Client: My target is an archaeal type II toxin-antitoxin system toxin of the RelE/ParE family: MGLRARDIVLSTAAAESLVRLEGSPDPASRSIARRVRSFRSILLADCLHGEVVKKDRIPKALKDRYGLENLFVEDLPSFWRLLYAIVRDRGERYIAVVEIADHKAYDRWFRGRGH

The starting nanobody is: QLQLVESGGGLVQAGGSMRLSCAASGTISFALMGWHRQAPGKQRELVAKIDGGSTYYDDSVKGRFTISRDNTKNTVYLQMNSLKVEDTAVYYCAALVFDGGLTNYWGQGTQVTVSS

Predicted complex (target, then binder):
Amino acid sequence: MGLRARDIVLSTAAAESLVRLEGSPDPASRSIARRVRSFRSILLADCLHGEVVKKDRIPKALKDRYGLENLFVEDLPSFWRLLYAIVRDRGERYIAVVEIADHKAYDRWFRGRGH
Amino acid sequence: QLQLVESGGGLVQAGGSMRLSCAASGTISFALMGWHRQAPGKQRELVAKIDGGSTYYDDSVKGRFTISRDNTKNTVYLQMNSLKVEDTAVYYCAALVFDGGLTNYWGQGTQVTVSS
């Protein structure tokens, strides 16, 4: 058993991306959204499931925008990525979905670095 | 800023039913949404919450209250059945989101008064 989380919350950007993916006529976009939804049970049971981004490798732009102390990445179809962090509020652990990024957005955040 | 507006409160006789609504100014499809209540002289308490996959209810309302969500209308509902005098409270809608940190958004509240 992994490290459990109380719940999942989304940033405004991530929520808007998911709405666009779910509402798209493109089957690839809907497949990405289904994969995002499938991570709910996985991440609540083990918030360490994603690939960890080493602290000194977390993009400055993401740290500045979201105040991150950690960052994890899950692979999605079509080279999309789910970026999430573990955050605490009032003694409870939450998964914060920071961004749901296509490969261009992901490369811009990381400037071509692999994760 | 996400804005939440509750409606549907009022006076109801014990044993009656009432439906509260919470309209949000933006998308709430994956937000952690909840209903809280505060009776006079008491602390605000969680009544029900809903996310994309599950619901939670306080023991005092299980079987009587149902939380639901309509994502096309950005609205959350609380259906309250078999109301009791102890359900009298101001009911608040809340959303927990992540925008540079965890942020709670609260509505103004709607009064529910259950008379015997």

Where does it sit?

Consultant: Against the target strands bearing V9, V87 and Y94, and the neighboring helix bearing L18. Nanobody numbering is sequential along the chain. All structures and outcomes here are computed predictions, plausible but untested by experiment.

Client: The first step is F98->Q, in the nanobody's CDR3. What happens?

Consultant: It ranks far worse than the start. F98 lies among target V9, S11, Y66, L68, V87 and A96, and the variant has no reliable placement. A polar amide probably suits this largely hydrophobic patch poorly.

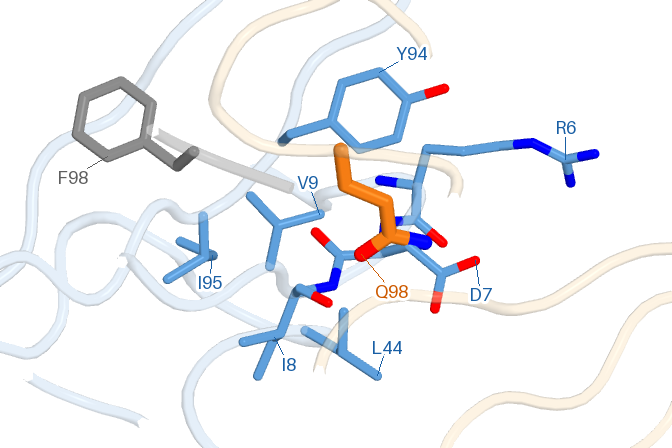
F98->Q overlaid on the earlier pose, with the old side chain gray, the new one orange, and target residues including V9 and Y94 blue. Throughout, dashed lines are the polar contacts of just the one model drawn; the text goes by what most predictions agree on, which may be fewer bonds.

Client: And D99->G/G101->L?

Consultant: The ranking hardly moves. Binder position 99 loses its hydrogen bond to target T12, and L101 finds no lasting partner. The starting design stays.

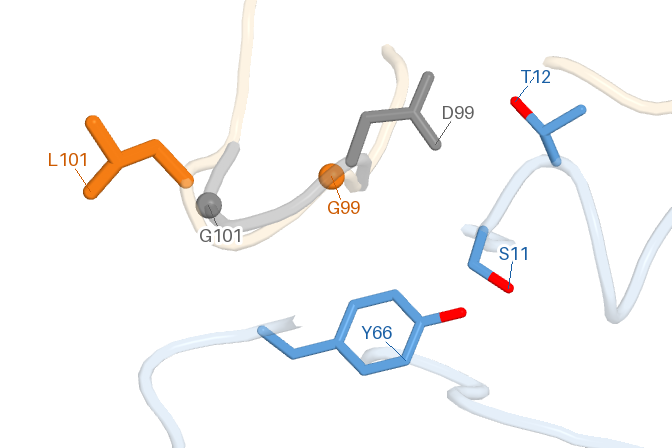
D99->G/G101->L with target S11, T12 and Y66.

Client: What about L32->N/L102->E?

Consultant: That ranks worse. Originally, binder L32 meets target D7, and binder L102 covers target V9, V87, D89 and Y94; the variant's pose is uncertain. Glutamate beside valines and an aspartate may be unfavorable, but neither substitution is isolated.

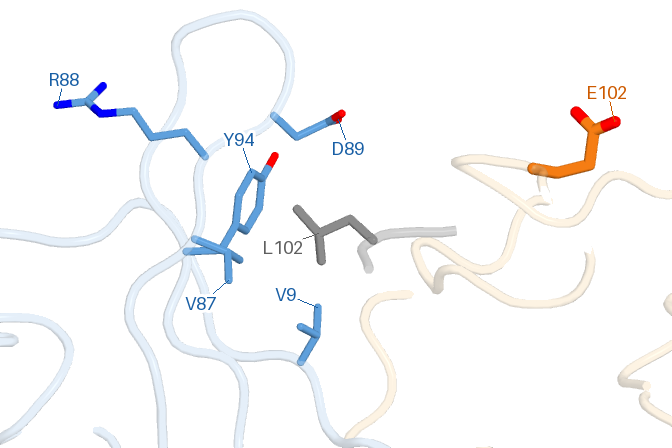
L102->E overlaid on the earlier pose, with target V9, V87, D89 and Y94.

Client: L96->F, in CDR3?

Consultant: It ranks level with the start and is not kept. The ring rests on target V9 and Y94, as the leucine does.

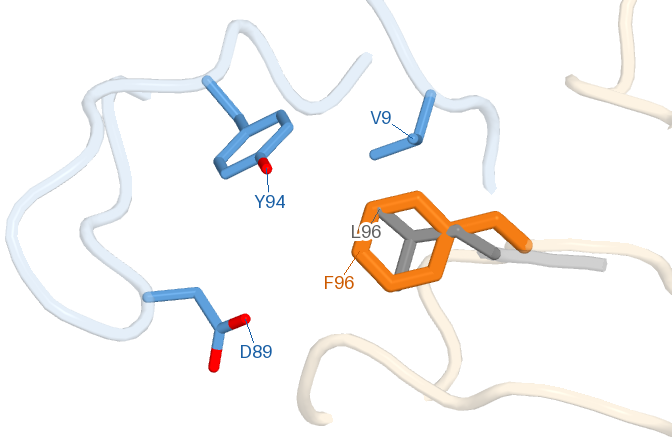
L96->F with target V9, D89 and Y94.

Client: How does S29->A do, in CDR1?

Consultant: It ranks better, becoming the best design so far. Serine grazes target V19, and alanine grazes target A15 too, while binder F98 trades target V9 for V98. Dropping the hydroxyl may suit this nonpolar helix face, though such light contacts explain little.

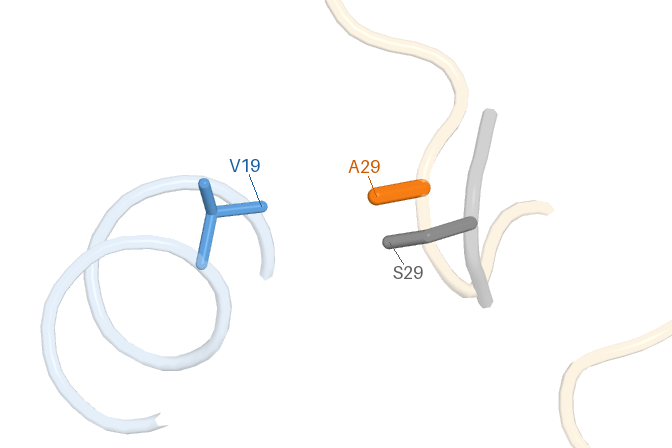
S29->A with target V19.

Client: On that design, F30->Y/L96->F?

Consultant: The rank is about unchanged, so neither is kept. Either ring at binder position 30 touches target L18, V19 and E22, and position 96 retains its partners.

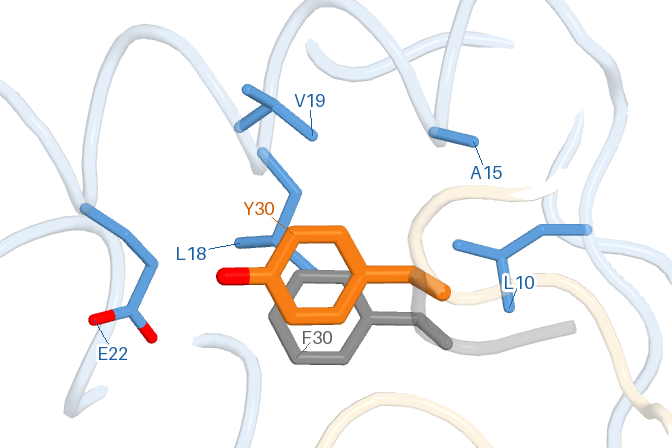
F30->Y with target L18, V19 and E22.

Client: What does K49->R do, in CDR2?

Consultant: It ranks much worse. The lysine forms a salt bridge with target D7, close to target R6, whereas the variant cannot be placed confidently. The charge is the same, so arginine's bulkier tip may be the difficulty.

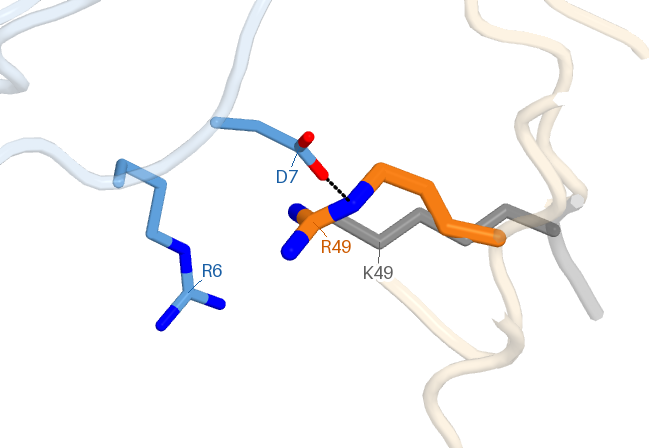
K49->R with target R6 and D7.

Client: And L96->D?

Consultant: This also ranks far worse. Leucine's packing against target V9 and Y94 gives way to an unsettled pose. Since phenylalanine is tolerated, the likely cost is a short, charged group on a hydrophobic surface.

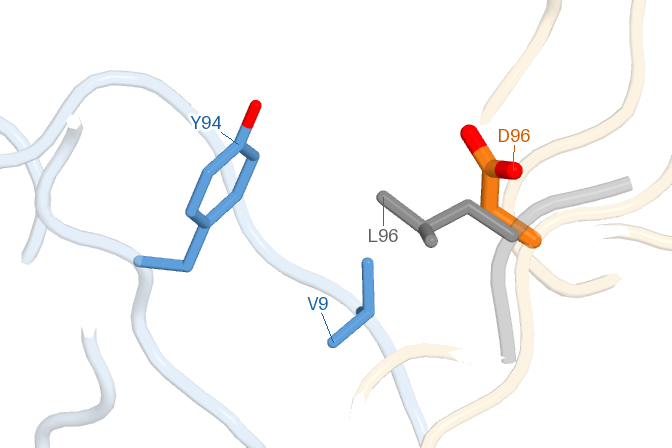
L96->D with target V9 and Y94.

Client: L32->Y/F98->Y?

Consultant: The pair ranks far worse, with no dependable pose. Beforehand, binder L32 touches target D7, while binder F98 fills its hydrophobic patch and shares a backbone hydrogen bond with target L10. A buried hydroxyl at 98 or crowding at 32 could be responsible.

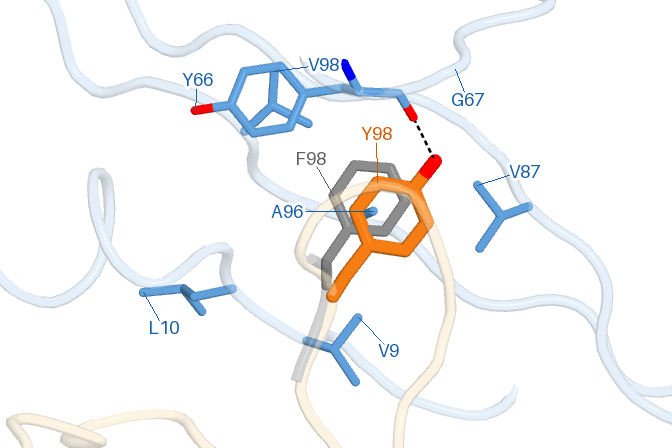
F98->Y with target L10, Y66, V87, A96 and V98.

Client: What about F30->Y/A31->L?

Consultant: That ranks better, and both carry forward. Binder Y30 keeps target L18 and V19 but leaves E22, and binder L31 brushes target L10 and A15, where alanine has no steady partner. Binder V97 takes over target S11 from F98, and binder D99 gains a hydrogen bond to the target's T12 backbone. The earlier neutral step containing Y30 points toward L31, without isolating it.

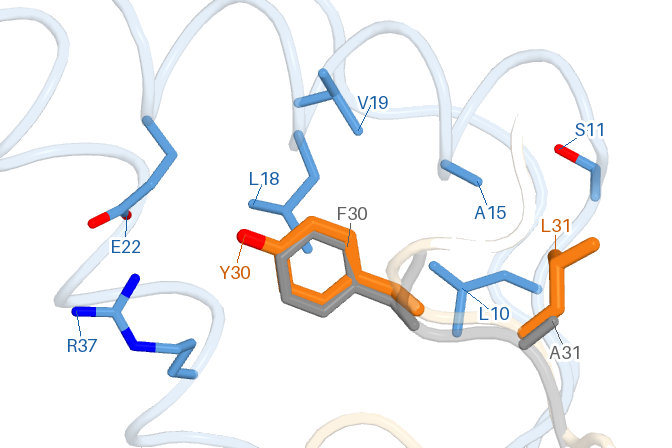
F30->Y/A31->L with target L10, A15, L18 and V19.

Client: Then Y30->I?

Consultant: Isoleucine ranks worse than the best design so far. It holds target L18 and reaches L10 and A15, but gives up V19.

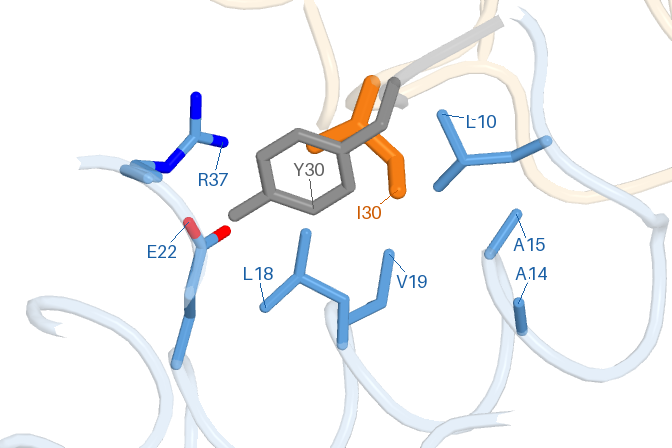
Y30->I with target L10, A15, L18 and V19.

Client: And Y30->L?

Consultant: It ranks worse too, so Y30 stays. Leucine retains only target L18. Both aliphatic replacements lose target V19, suggesting that a ring spans this stretch of helix better.

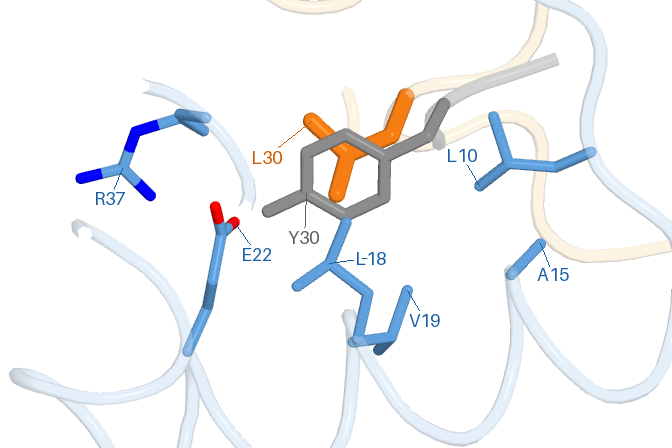
Y30->L with target L18 and V19.

Client: How does G52->D fare, in CDR2?

Consultant: It ranks better and is kept. Glycine has no consistent contact, whereas aspartate forms a salt bridge with target R37, the probable source of the gain.

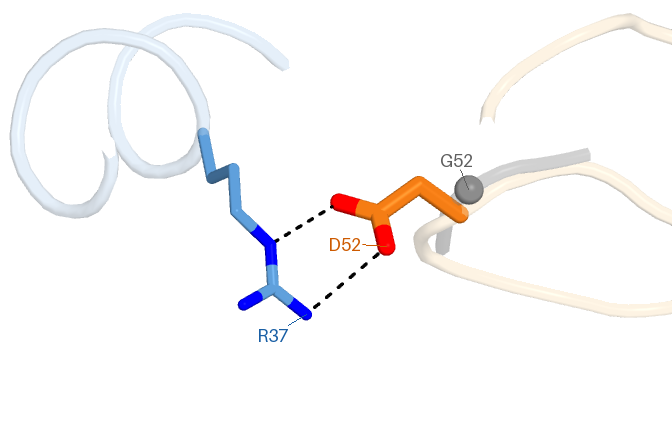
G52->D with target R37.

Client: L32->N/L96->W?

Consultant: Together they rank better, giving a new best design so far. Binder position 32 exchanges packing on target D7 for a hydrogen bond to the target's I8 backbone. Binder W96 covers target V9 and Y94, where leucine by now covers only V9. Elsewhere, binder T27 settles on target A15 and E16, and binder V97 on target T12. The gain comes despite losing the salt bridges of binder K49 and D52, and binder S54's hydrogen bond to target R40. Neither substitution can take sole credit.

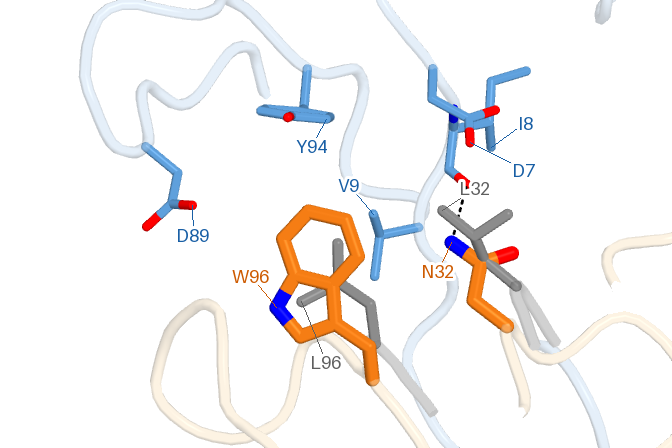
L32->N/L96->W with target D7, I8, V9 and Y94.

Client: What happens with F98->L?

Consultant: It ranks about the same, and F98 stays. Leucine preserves the backbone bond to target L10 and packing on target Y66, A96 and V98, exchanging L68 and V87 for S11. Binder D99 loses its hydrogen bonds to target T12. Hydrophobicity seems to matter more than aromaticity at 98.

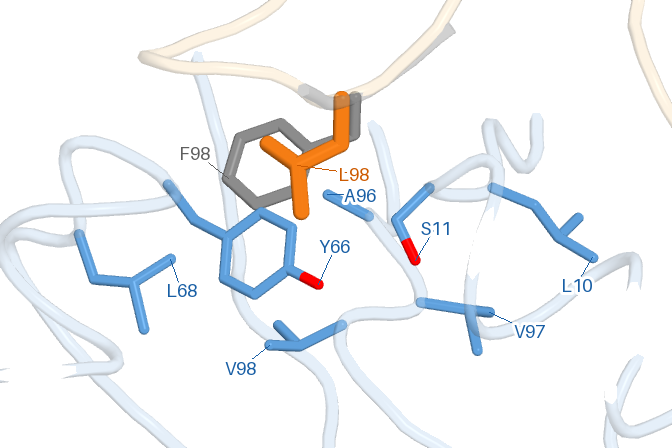
F98->L with target L10, S11, Y66, A96 and V98.

Client: And L102->S?

Consultant: Serine ranks far worse. Leucine lies against target V9, V87 and D89, and the small polar replacement holds none of them. Even with binder K49's salt bridge restored, the lost packing appears costly, which also fits the earlier step containing E102.

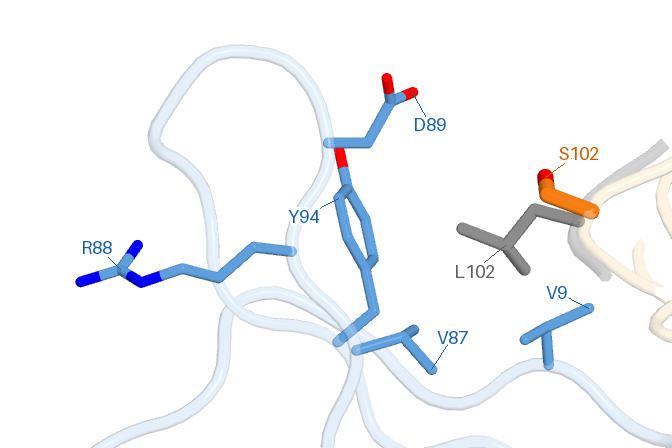
L102->S with target V9, V87 and D89.

Client: V97->N?

Consultant: That ranks much worse. Valine's packing on target T12 becomes a hydrogen bond, and binder D99 stops packing there. The polar bond apparently cannot replace the nonpolar fit.

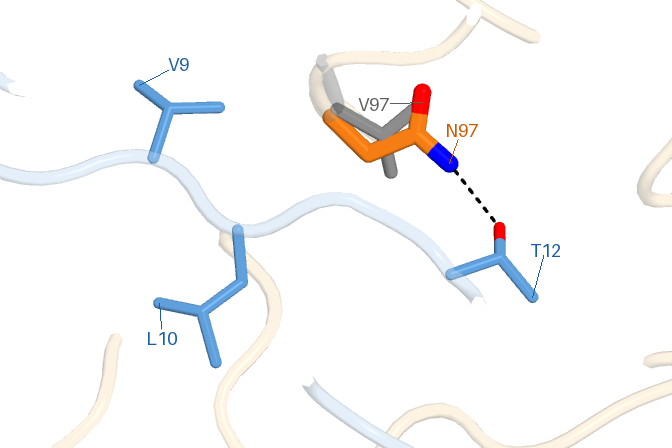
V97->N with target V9, L10 and T12.

Client: What about T27->Y/V97->M?

Consultant: The pair ranks far worse. Binder position 27 shifts from target A15 and E16 to V19, while methionine still meets target T12. Binder L31 loses target A15, and binder G101 loses its backbone hydrogen bond with target Y66. Either larger side chain might displace the loops.

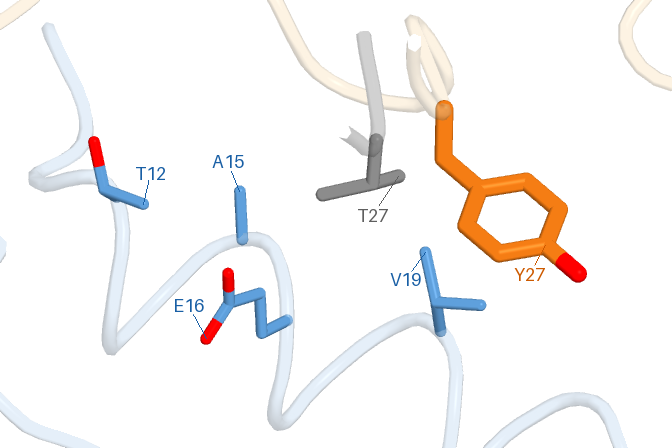
T27->Y with target T12, A15, E16 and V19.

Client: Which design is best overall?

Consultant: The one carrying S29->A/F30->Y/A31->L/L32->N/G52->D/L96->W, which ranks far better than the start and has a confidently predicted interface: QLQLVESGGGLVQAGGSMRLSCAASGTIAYLNMGWHRQAPGKQRELVAKIDDGSTYYDDSVKGRFTISRDNTKNTVYLQMNSLKVEDTAVYYCAAWVFDGGLTNYWGQGTQVTVSS

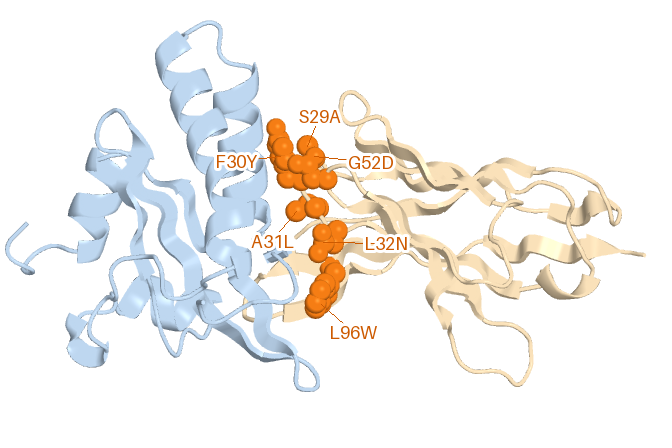
The final complex, with the target pale blue, the binder pale orange, and side chains differing from the start as orange spheres.

Client: So what does this target want from a binder?

Consultant: The predictions favor a hydrophobic CDR3 over the target's strands: a large nonpolar residue at binder position 96, phenylalanine or leucine at 98, and leucine at 102, with valine at 97 against target T12. Backbone hydrogen bonds to target L10 and Y66 accompany that packing.

In CDR1, they favor alanine at 29 and an aromatic ring at 30 against the target helix. Binder L31 and N32 belong to improved designs, though only in paired substitutions. In CDR2, they prefer lysine over arginine at 49 and aspartate over glycine at 52, although neither salt bridge persists in the best design.

They disfavor polar or charged replacements at binder positions 96, 97, 98 and 102, aliphatic ones at 30, and the bulkier pairs tried at 32 with 98 and at 27 with 97.